The starting design was an antibody Fv that sat against a YheU family protein from Pseudobdellovibrionaceae, mainly through CDR-H2, CDR-H3 and CDR-L3. All structures and binding changes described here were predicted by computation, and none was observed experimentally.

Target: MNEEVKPPVEIPQEDLSADAIEGIIEAFILREGTDYGSVEVSLSAKKEQIRKQLARKDIKIVFDFASESVTLMTKAEWQKLQRLSQT

Starting design: VH: EVQLVESGGGLVQPGGSLRLSCVASGLNINDYRTSWVRQAPGKGLEWVSAIIPIVDYTYYSDSVKGRFTISRDSSMNTLYLQMDSLRVEDTAVYFCARGQNFFSPGANFRSYGLEYWGQGTLVTVSS VL: QSVVTQPPSVSAAPGQKVTISCSGGSFDFDKDSVSWYQQLPGTAPKLLIYDNNKRPSGIPDRFSGSKSGTSATLDITGLQTGDEADYYCGTRDSSRRRGVFGGGTKLTVL

Predicted complex (target, then binder):
């Protein structure tokens, strides 16, 4: 028996442990894929850039019930998703 | 040291209610999918319910849906199973069992592997 | 309705190998993973194998798992009398997005 799938929800970053946030950041970078020729940006530098964006509230941590997974999206992407789910 | 400790089992009449607790130590429940699994005397394992606590996403087997409610109290690092409208066939040892870290980079969201188990608490539903 | 099937019992002599199967129509073998559990008499289950073929720390390599097609297997080599237990596979019921266990297999070491 399949159940109706809820729309995605934001996870406030303050509800997560530091280790959880680091895991989310790393998983996101790995899912985005590694640019084969981009040696100017290390994994450590990519993580730090994302940490700064989280601290500024420029990106959101989102749980997607359909895929049962966590991802990151921009504030603008999140707001657009919320408007679409309200129509 | 990771521990899960179940409590709240006991003898109850059919139609009654009981609340089980699963107290976790050595881990933050918000990081994990956690399940209740039961085993009737002399029978096999039966998955009952699970929760992803950080988003309060709950799952139930057909046999308990509508009668049982899984919930959490993150401040107490504790999960609950509220069991209402109990039946004789609900008689079992109830285990709380922790799945994988949901936020690990290598997490397999389709895995229901249960790495840590409590000792179980016995629920007996009998007149 | 999908049922995850295991043989009800298997047996072999000490030192030998057994294979326990786990199959069912509810498996999404491209996406869902299989776990295996040992339950000694009077105890809670213990995870032996997760993600089809991975062992948690402390599980000896004489326990191994695999998944192929619509089935999964647990292999136990170098059987010891202490391996006498009930064994369960666990997986996801893809149609219901819920956990499910096989019916269990009683291993007797003769």
């Amino acid at each position: 028996m399949n159940e109706e799938v809820k729309p995605p929800v934001e996870i406030p970053q303050e509800d997560l442990s530091a280790d959880a946030i680091e895991g989310i950041i790393e998983a996101f970078i790995l899912r985005e894929g590694t640019d084969y020729g981009s040696v100017e940006v290390s994994l450590s530098a990519k993580k730090e850039q994302i940490r700064k964006q989280l601290a500024r509230k420029d990106i959101k941590i989102v749980f997607d019930f359909a895929s049962e997974s966590v991802t990151l999206m921009t504030k603008a992407e999140w707001q657009k998703l919320q408007r679409l789910s309200q129509t | 040291e990771v521990q899960l400790v179940e409590s709240g089992g006991g003898l109850v009449q059919p139609g009654g209610s009981l609340r089980l607790s699963c107290v976790a130590s050595g881990l933050n429940i918000n990081d994990y999918r956690t399940s209740w699994v039961r085993q009737a005397p002399g029978k096999g394992l039966e998955w009952v319910s699970a929760i992803i606590p950080i988003v309060d996403y709950t799952y139930y087997s057909d046999s308990v849906k509508g009668r049982f409610t899984i919930s959490r109290d993150s401040s107490m690092n504790t999960l609950y199973l509220q069991m209402d409208s109990l039946r004789v066939e609900d008689t079992a040892v109830y285990f709380c069992a922790r799945g994988q870290n949901f936020f690990s980079p290598g997490a397999n969201f389709r895995s229901y592997g249960l790495e840590y188990w409590g000792q179980g608490t016995l629920v007996t539903v009998s007149s | 309705q999908s049922v995850v099937t295991q043989p009800p019992s298997v047996s072999a002599a000490p030192g030998q190998k057994v294979t326990i199967s786990c199959s069912g129509g509810s498996f999404d073998f491209d996406k869902d993973s299989v776990s295996w559990y040992q339950q000694l008499p009077g105890t809670a289950p213990k995870l032996l194998i997760y993600d089809n073929n991975k062992r948690p720390s402390g599980i000896p390599d004489r326990f191994s798992g695999s998944k192929s097609g619509t089935s999964a297997t647990l292999d136990i080599t170098g059987l010891q009398t202490g391996d006498e237990a009930d064994y369960y596979c666990g997986t996801r019921d893809s149609s219901r997005r819920r956990g499910v266990f096989g019916g269990g297999t009683k291993l007797t070491v003769l």

Binder residues carry the prefix H: or L: for the heavy or light chain, and target residues have no prefix. Numbering is sequential along each chain and follows no antibody scheme.

In CDR-H2, H:I52, H:I54, H:V55 and H:Y57 covered a largely hydrophobic patch formed by target I11, D15, L16, F63 and F65. In CDR-H3, H:F102 lay against F63 and V70, H:F103 against L16, A20, I24 and V70, H:P105 against helical G23 and E26, and H:F109 against the strand at E68 and S69. E68 made a hydrogen bond with H:Y59 and salt bridges with L:R92 and L:R97, the latter also bonding to the backbone of F65 and A66. H:K65 and L:R98 paired with E3. Each design was made from the best one so far, called the template, and compared with it.

Following L:R92Y, the complex showed improved predicted binding. This CDR-L3 position exchanged its salt bridge with target E68 for a hydrogen bond, and H:D31 gained a hydrogen bond to the S17 backbone. Tyrosine may have satisfied the carboxylate while easing the crowding of positive charge in an arginine-rich loop. This design became the template.

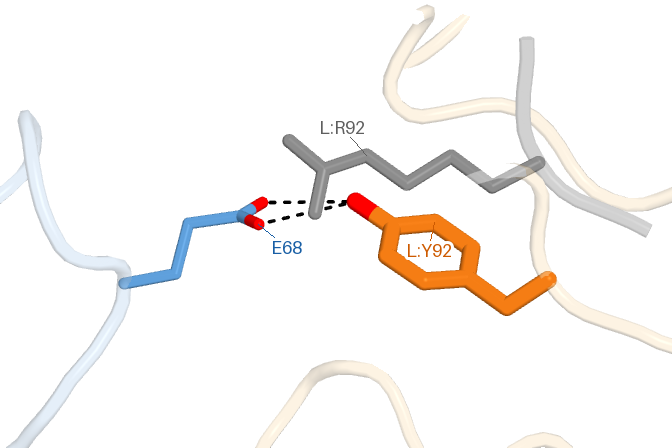
L:R92Y beside target E68, with the old side chain in gray, the new one in orange and the target residue in blue. In every panel, a dashed line is a polar contact in that particular model; a bond that most other predictions lack is treated as absent in the text.

Computed binding strength for the H:F102H variant seemed level with the template, which was retained. In the template, this CDR-H3 phenylalanine only grazed target V70, and histidine made no lasting contact. A more polar ring probably had little packing to lose in this pose.

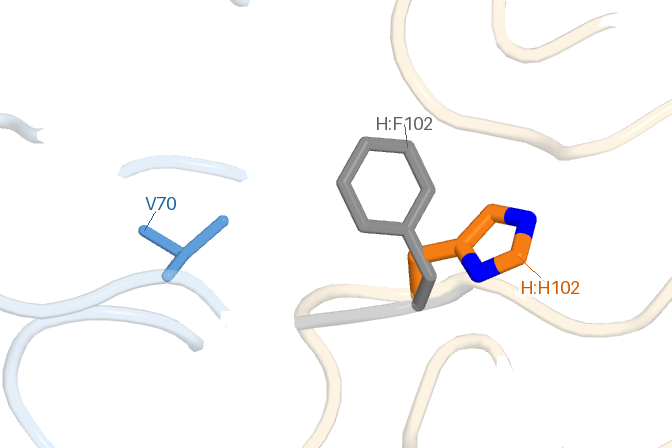
H:F102H with target V70.

With L:R97H swapped in, the Fv ended up a weaker binder in the prediction, and the swap was dropped. Histidine still lay against target E68 and hydrogen-bonded to it, as H:Y57 now did, but arginine's bonds to the F65 and A66 backbone were gone. The bond from H:D31 to S17 also disappeared. The shorter side chain apparently could not span both E68 and the neighbouring loop.

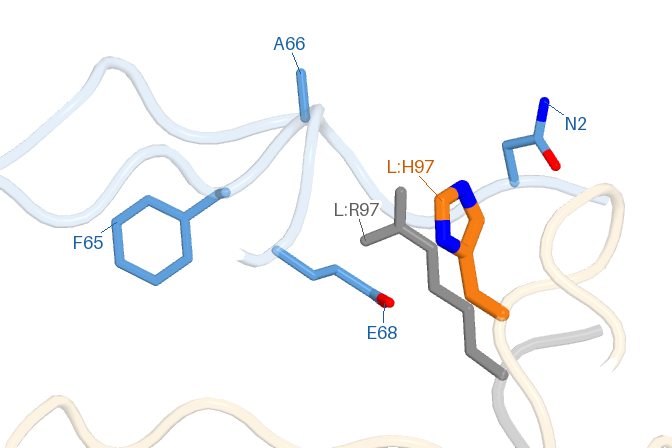
L:R97H with target N2, F65, A66 and E68.

The consequence of H:Y57W was weakened predicted binding, so the template kept its tyrosine. Both rings contacted target F63, F65 and E68 from CDR-H2, but with tryptophan present, H:F109 no longer rested on E68. The larger indole may have disturbed nearby packing without adding a contact of its own.

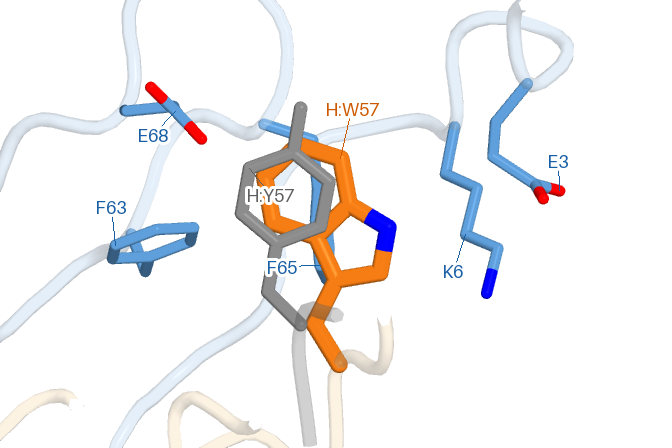
H:Y57W with target E3, K6, F63, F65 and E68.

With H:R110E, affinity for the target was expected to stay put. Neither residue held a stable target contact at this CDR-H3 position, which probably explains why reversing the charge was tolerated. H:V55 picked up a contact with V9, but the template was not replaced.

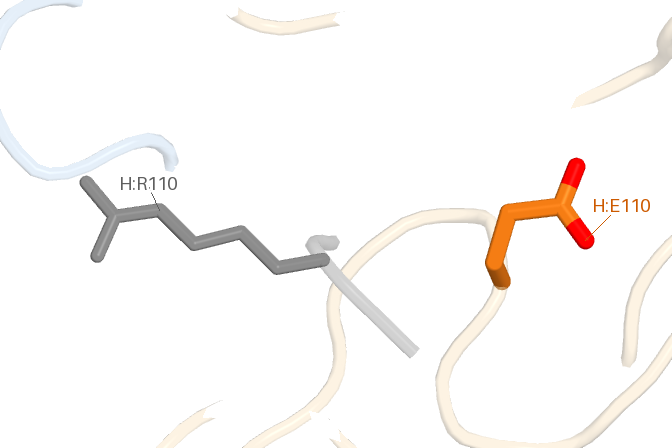
H:R110E, with the old binder laid onto the new pose and no target residue near enough to be drawn.

Following H:N101T, the modelled complex showed essentially unchanged binding, and the swap was set aside. Asparagine had merely brushed target A20 from CDR-H3, and threonine found no steady partner, so little seemed to depend on this side chain. H:V55 again reached V9.

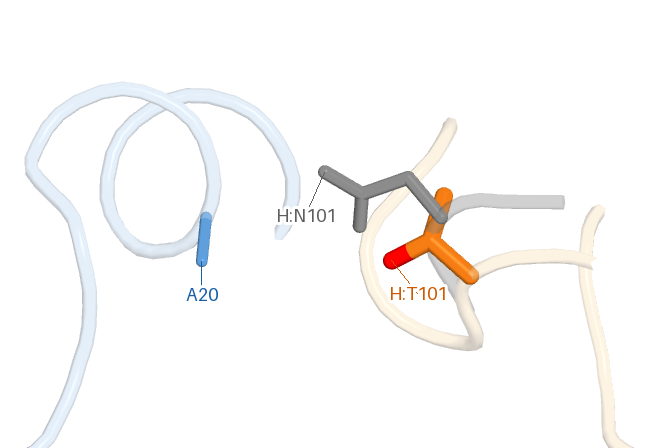
H:N101T with target A20.

Predicted binding strength for the H:F109L variant seemed on a par with the template, which stayed in place. Phenylalanine had lain along the target strand at E68, S69 and V70, whereas leucine touched only E68. The wider coverage of the aromatic ring apparently added little at this CDR-H3 position.

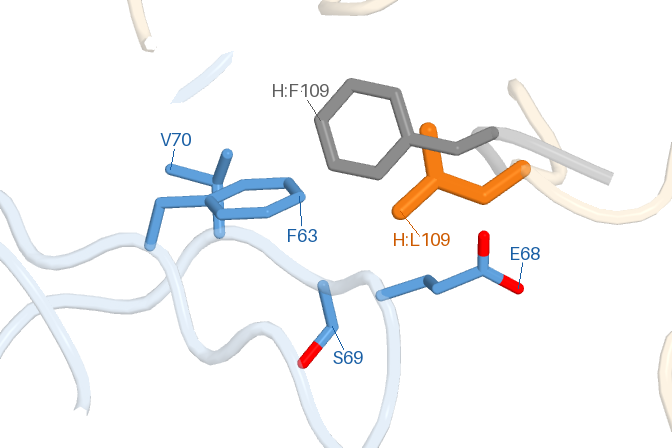
H:F109L with target F63, E68, S69 and V70.

Swapping in H:I54R+H:V55P left a far weaker predicted binder, and the pair was discarded. H:I54 had covered target I11, D15 and L16, and H:V55 had covered I11, F63 and F65, but the variant could not be placed reliably on the target. A charge on this mostly nonpolar patch, a proline constraining the CDR-H2 backbone, or both could have been responsible.

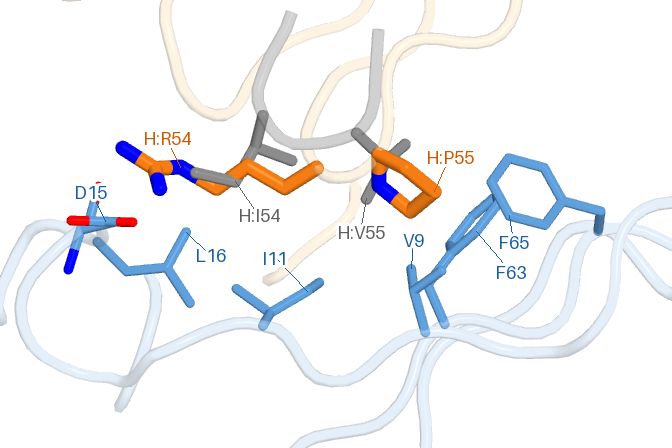
H:I54R+H:V55P laid onto the earlier design's pose, with target V9, I11, D15, L16, F63 and F65.

The computed consequence of H:F103E was preserved binding, and the template stood. Phenylalanine had contacted target L16, G23, I24 and V70, while glutamate held no stable contact. The pose shifted, with H:F102 settling onto A20 and H:F109 leaving E68. The neighbouring ring may have made up for some of the lost hydrophobic packing.

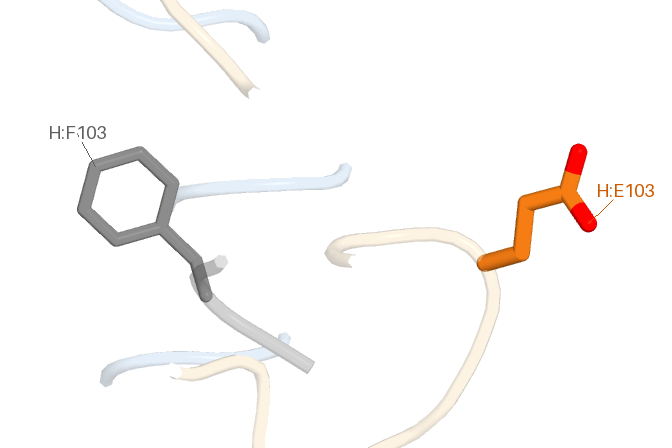
H:F103E, with the old binder laid onto the new pose and no target residue within drawing distance.

With H:I52V, predicted affinity stayed about the same, and the swap was not kept. The shorter CDR-H2 side chain lost touch with target F63. H:V55 also left F65, and the hydrogen bonds from H:D31 to S17 and H:Y59 to E68 disappeared. A new hydrogen bond from H:Y57 to E68 and packing of H:P105 against G23 may have offset these losses.

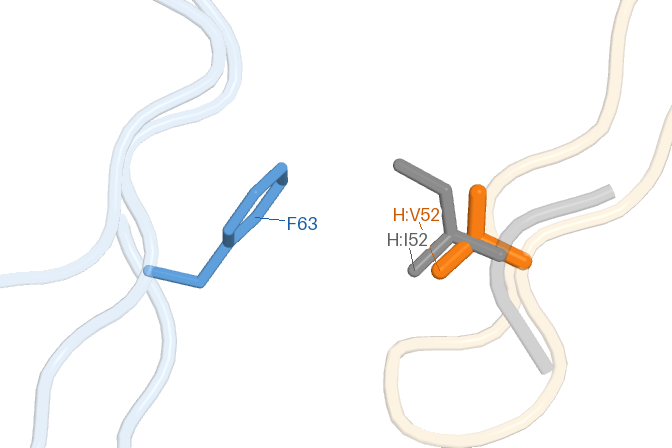
H:I52V with target F63.

Following H:I52H+H:F102M, the complex showed severely impaired predicted binding, and neither swap was carried forward. H:I52 had rested on target F63 and H:F102 had skimmed V70, but no dependable pose emerged for the variant. A polar imidazole may have fitted poorly beside F63, although its effect could not be separated from that of the methionine.

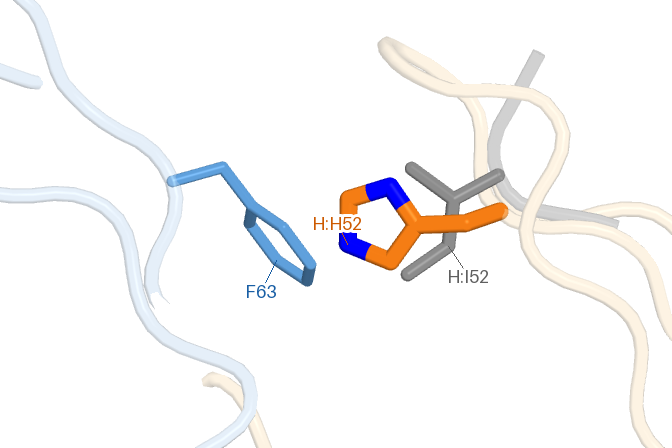
H:I52H with target F63.

Modelled binding strength for the H:F103L+H:F109M variant seemed level with the template, which was again retained. H:L103 touched target A20 in place of L16, G23, I24 and V70, H:M109 kept only the E68 contact, and H:V55 gained V9. As the earlier single swaps had suggested, neither CDR-H3 position appeared to need an aromatic ring.

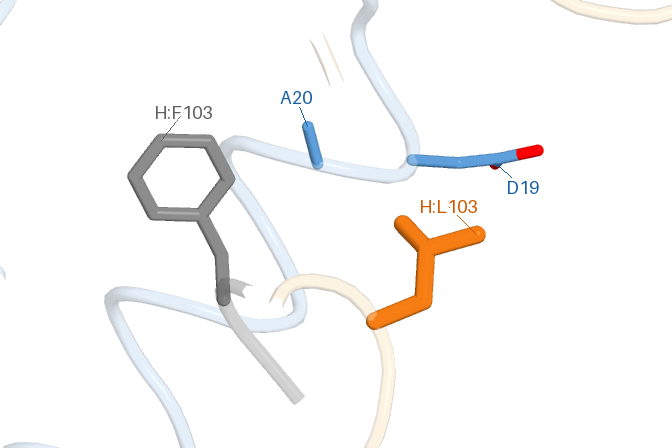
H:F103L with target D19 and A20, the old binder laid onto the new pose.

With H:F103I+H:Y112L swapped in, the Fv ended up a stronger predicted binder and became the template. H:I103 gave up phenylalanine's broad packing and only grazed target D19, while position H:112, also in CDR-H3, had no stable target contact before or after. The pose shifted so that H:F102 met A20 and I24, H:V55 reached V9 and H:Y57 left E68. The benefit may have come from seating H:F102 against the target helix, but neither swap could be credited alone.

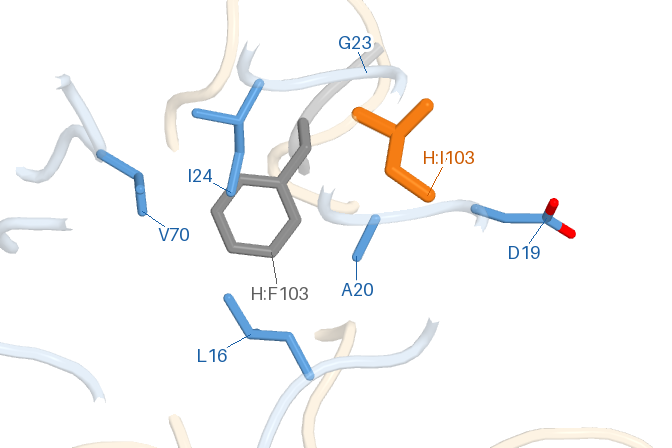
H:F103I with target L16, D19, A20, G23, I24 and V70.

The consequence of L:R97K was weakened computed binding, so arginine stayed. Lysine formed a salt bridge with target E68 but, like histidine, lacked the bonds to the F65 and A66 backbone. Other contacts present in the template also went: the H:R33 salt bridge with E68, the H:G106 backbone bond to R31 and the backbone pairing of H:A107 with V70. Positive charge alone seemed insufficient, probably because arginine's branched guanidinium can donate hydrogen bonds across a wider span.

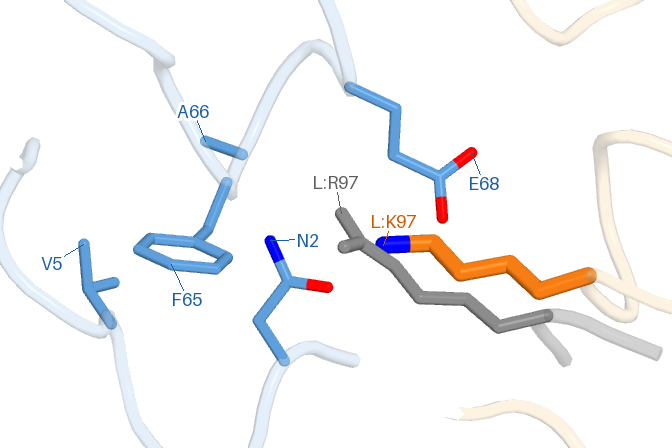
L:R97K with target N2, V5, F65, A66 and E68.

With H:V55G, affinity was expected to fall sharply, and the swap was rejected. Valine had nestled among target V9, I11 and F63, and the glycine variant had no well-defined position on the target. Removing the side chain probably left this hydrophobic patch uncovered and may also have loosened CDR-H2.

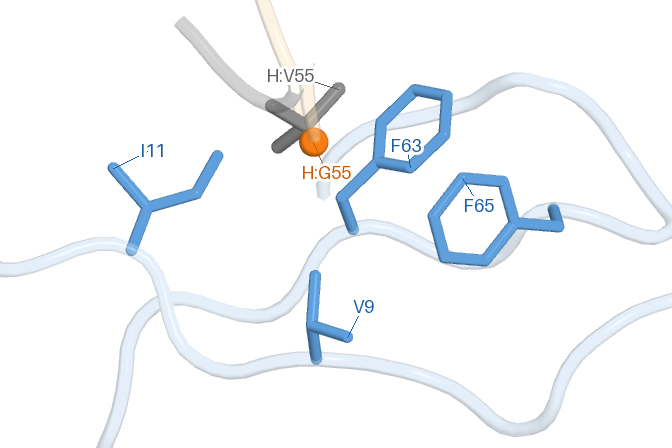
H:V55G laid onto the earlier design's pose, with target V9, I11, F63 and F65.

Following H:I54V, the complex showed improved predicted binding, and this design became the template. Isoleucine had contacted target I11 and D15, whereas valine contacted I11 and L16, and H:I103 came to rest on G23. The smaller branched side chain may have let CDR-H2 sit more snugly, with a nonpolar neighbour in place of an acidic one.

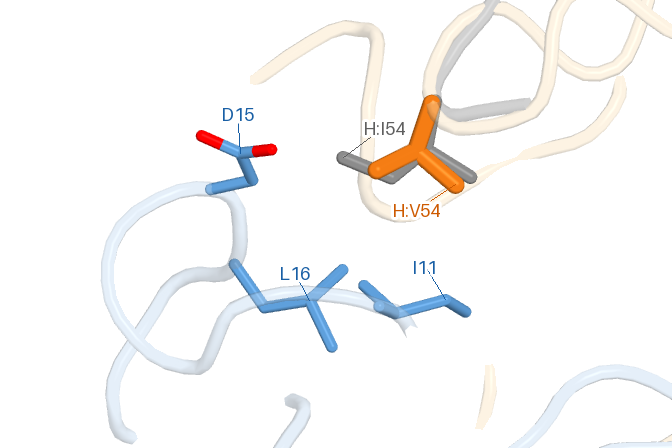
H:I54V with target I11, D15 and L16.

Computed binding strength for the H:R33P variant seemed far lower than for the template, which was kept. Proline removed the salt bridge from CDR-H1 to target E68 and made no stable contact in return. CDR-H3 also lost the contacts of H:I103 with G23, H:G106 with R31 and H:A107 with V70. Both the missing charge and proline's backbone constraint could have contributed.

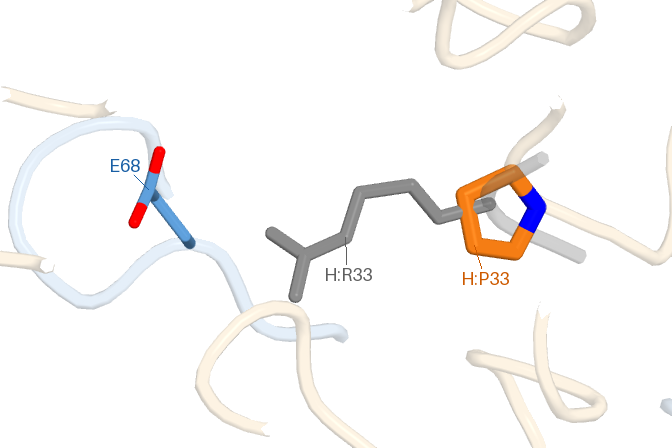
H:R33P with target E68.

Swapping in H:N28I+H:Y57N gave a weaker predicted binder, and the pair was not adopted. In CDR-H1, H:I28 rested against target S17, where asparagine had only brushed D15, L16 and S17. H:N57 kept tyrosine's contact with F65 but lost F63. Reduced aromatic packing was a plausible cause, although neither swap was tested alone.

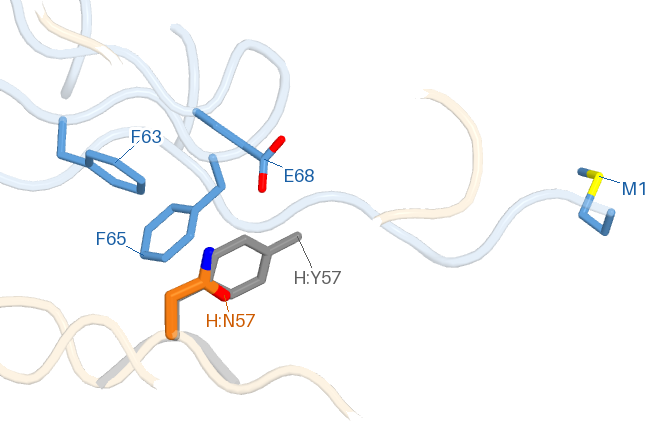
H:Y57N with target M1, F63, F65 and E68.

The best design overall carried H:I54V+H:F103I+H:Y112L+L:R92Y. It was predicted to bind far better than the starting design, and its interface was modelled with confidence.

Final design: VH: EVQLVESGGGLVQPGGSLRLSCVASGLNINDYRTSWVRQAPGKGLEWVSAIIPVVDYTYYSDSVKGRFTISRDSSMNTLYLQMDSLRVEDTAVYFCARGQNFISPGANFRSLGLEYWGQGTLVTVSS VL: QSVVTQPPSVSAAPGQKVTISCSGGSFDFDKDSVSWYQQLPGTAPKLLIYDNNKRPSGIPDRFSGSKSGTSATLDITGLQTGDEADYYCGTYDSSRRRGVFGGGTKLTVL

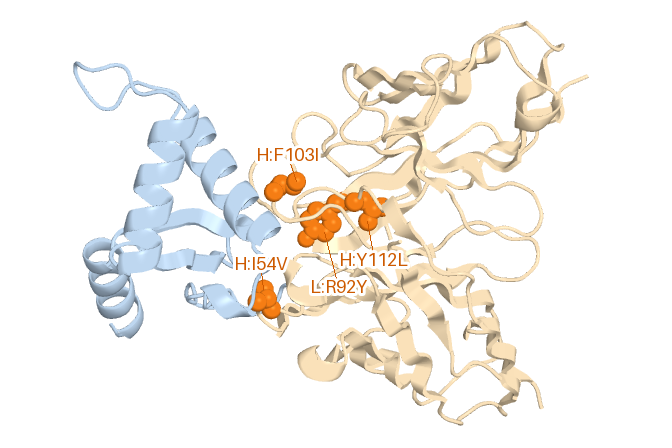
The whole final complex, with the target in pale blue, the binder in pale orange and side chains that differ from the start as orange spheres.

Taken together, the predictions favored close nonpolar cover of target V9, I11, L16, F63 and F65. This came from branched aliphatic residues at H:52, H:54 and H:55, with valine preferred to isoleucine at H:54, and from tyrosine at H:57. They also favored surrounding E68 with polar partners: salt bridges from H:R33 and H:R110, hydrogen bonds from H:Y59 and L:Y92, and an arginine at L:97 that reached the F65 and A66 backbone. CDR-H3 completed the interface, with H:F102 against L16, A20, I24 and V70, and with backbone hydrogen bonds from H:G106 to R31, H:A107 to V70 and H:F109 to E68. Positions H:101, H:103 and H:109 accepted other side chains, whereas the tolerance at H:102 and H:110 was seen only before those residues made their final contacts.

The predictions disfavored glycine at H:55, proline at H:33, tryptophan at H:57, and histidine or lysine at L:97. On the less direct evidence of paired swaps, they also argued against putting charged or small polar residues, histidine or proline where CDR-H2 meets the hydrophobic patch.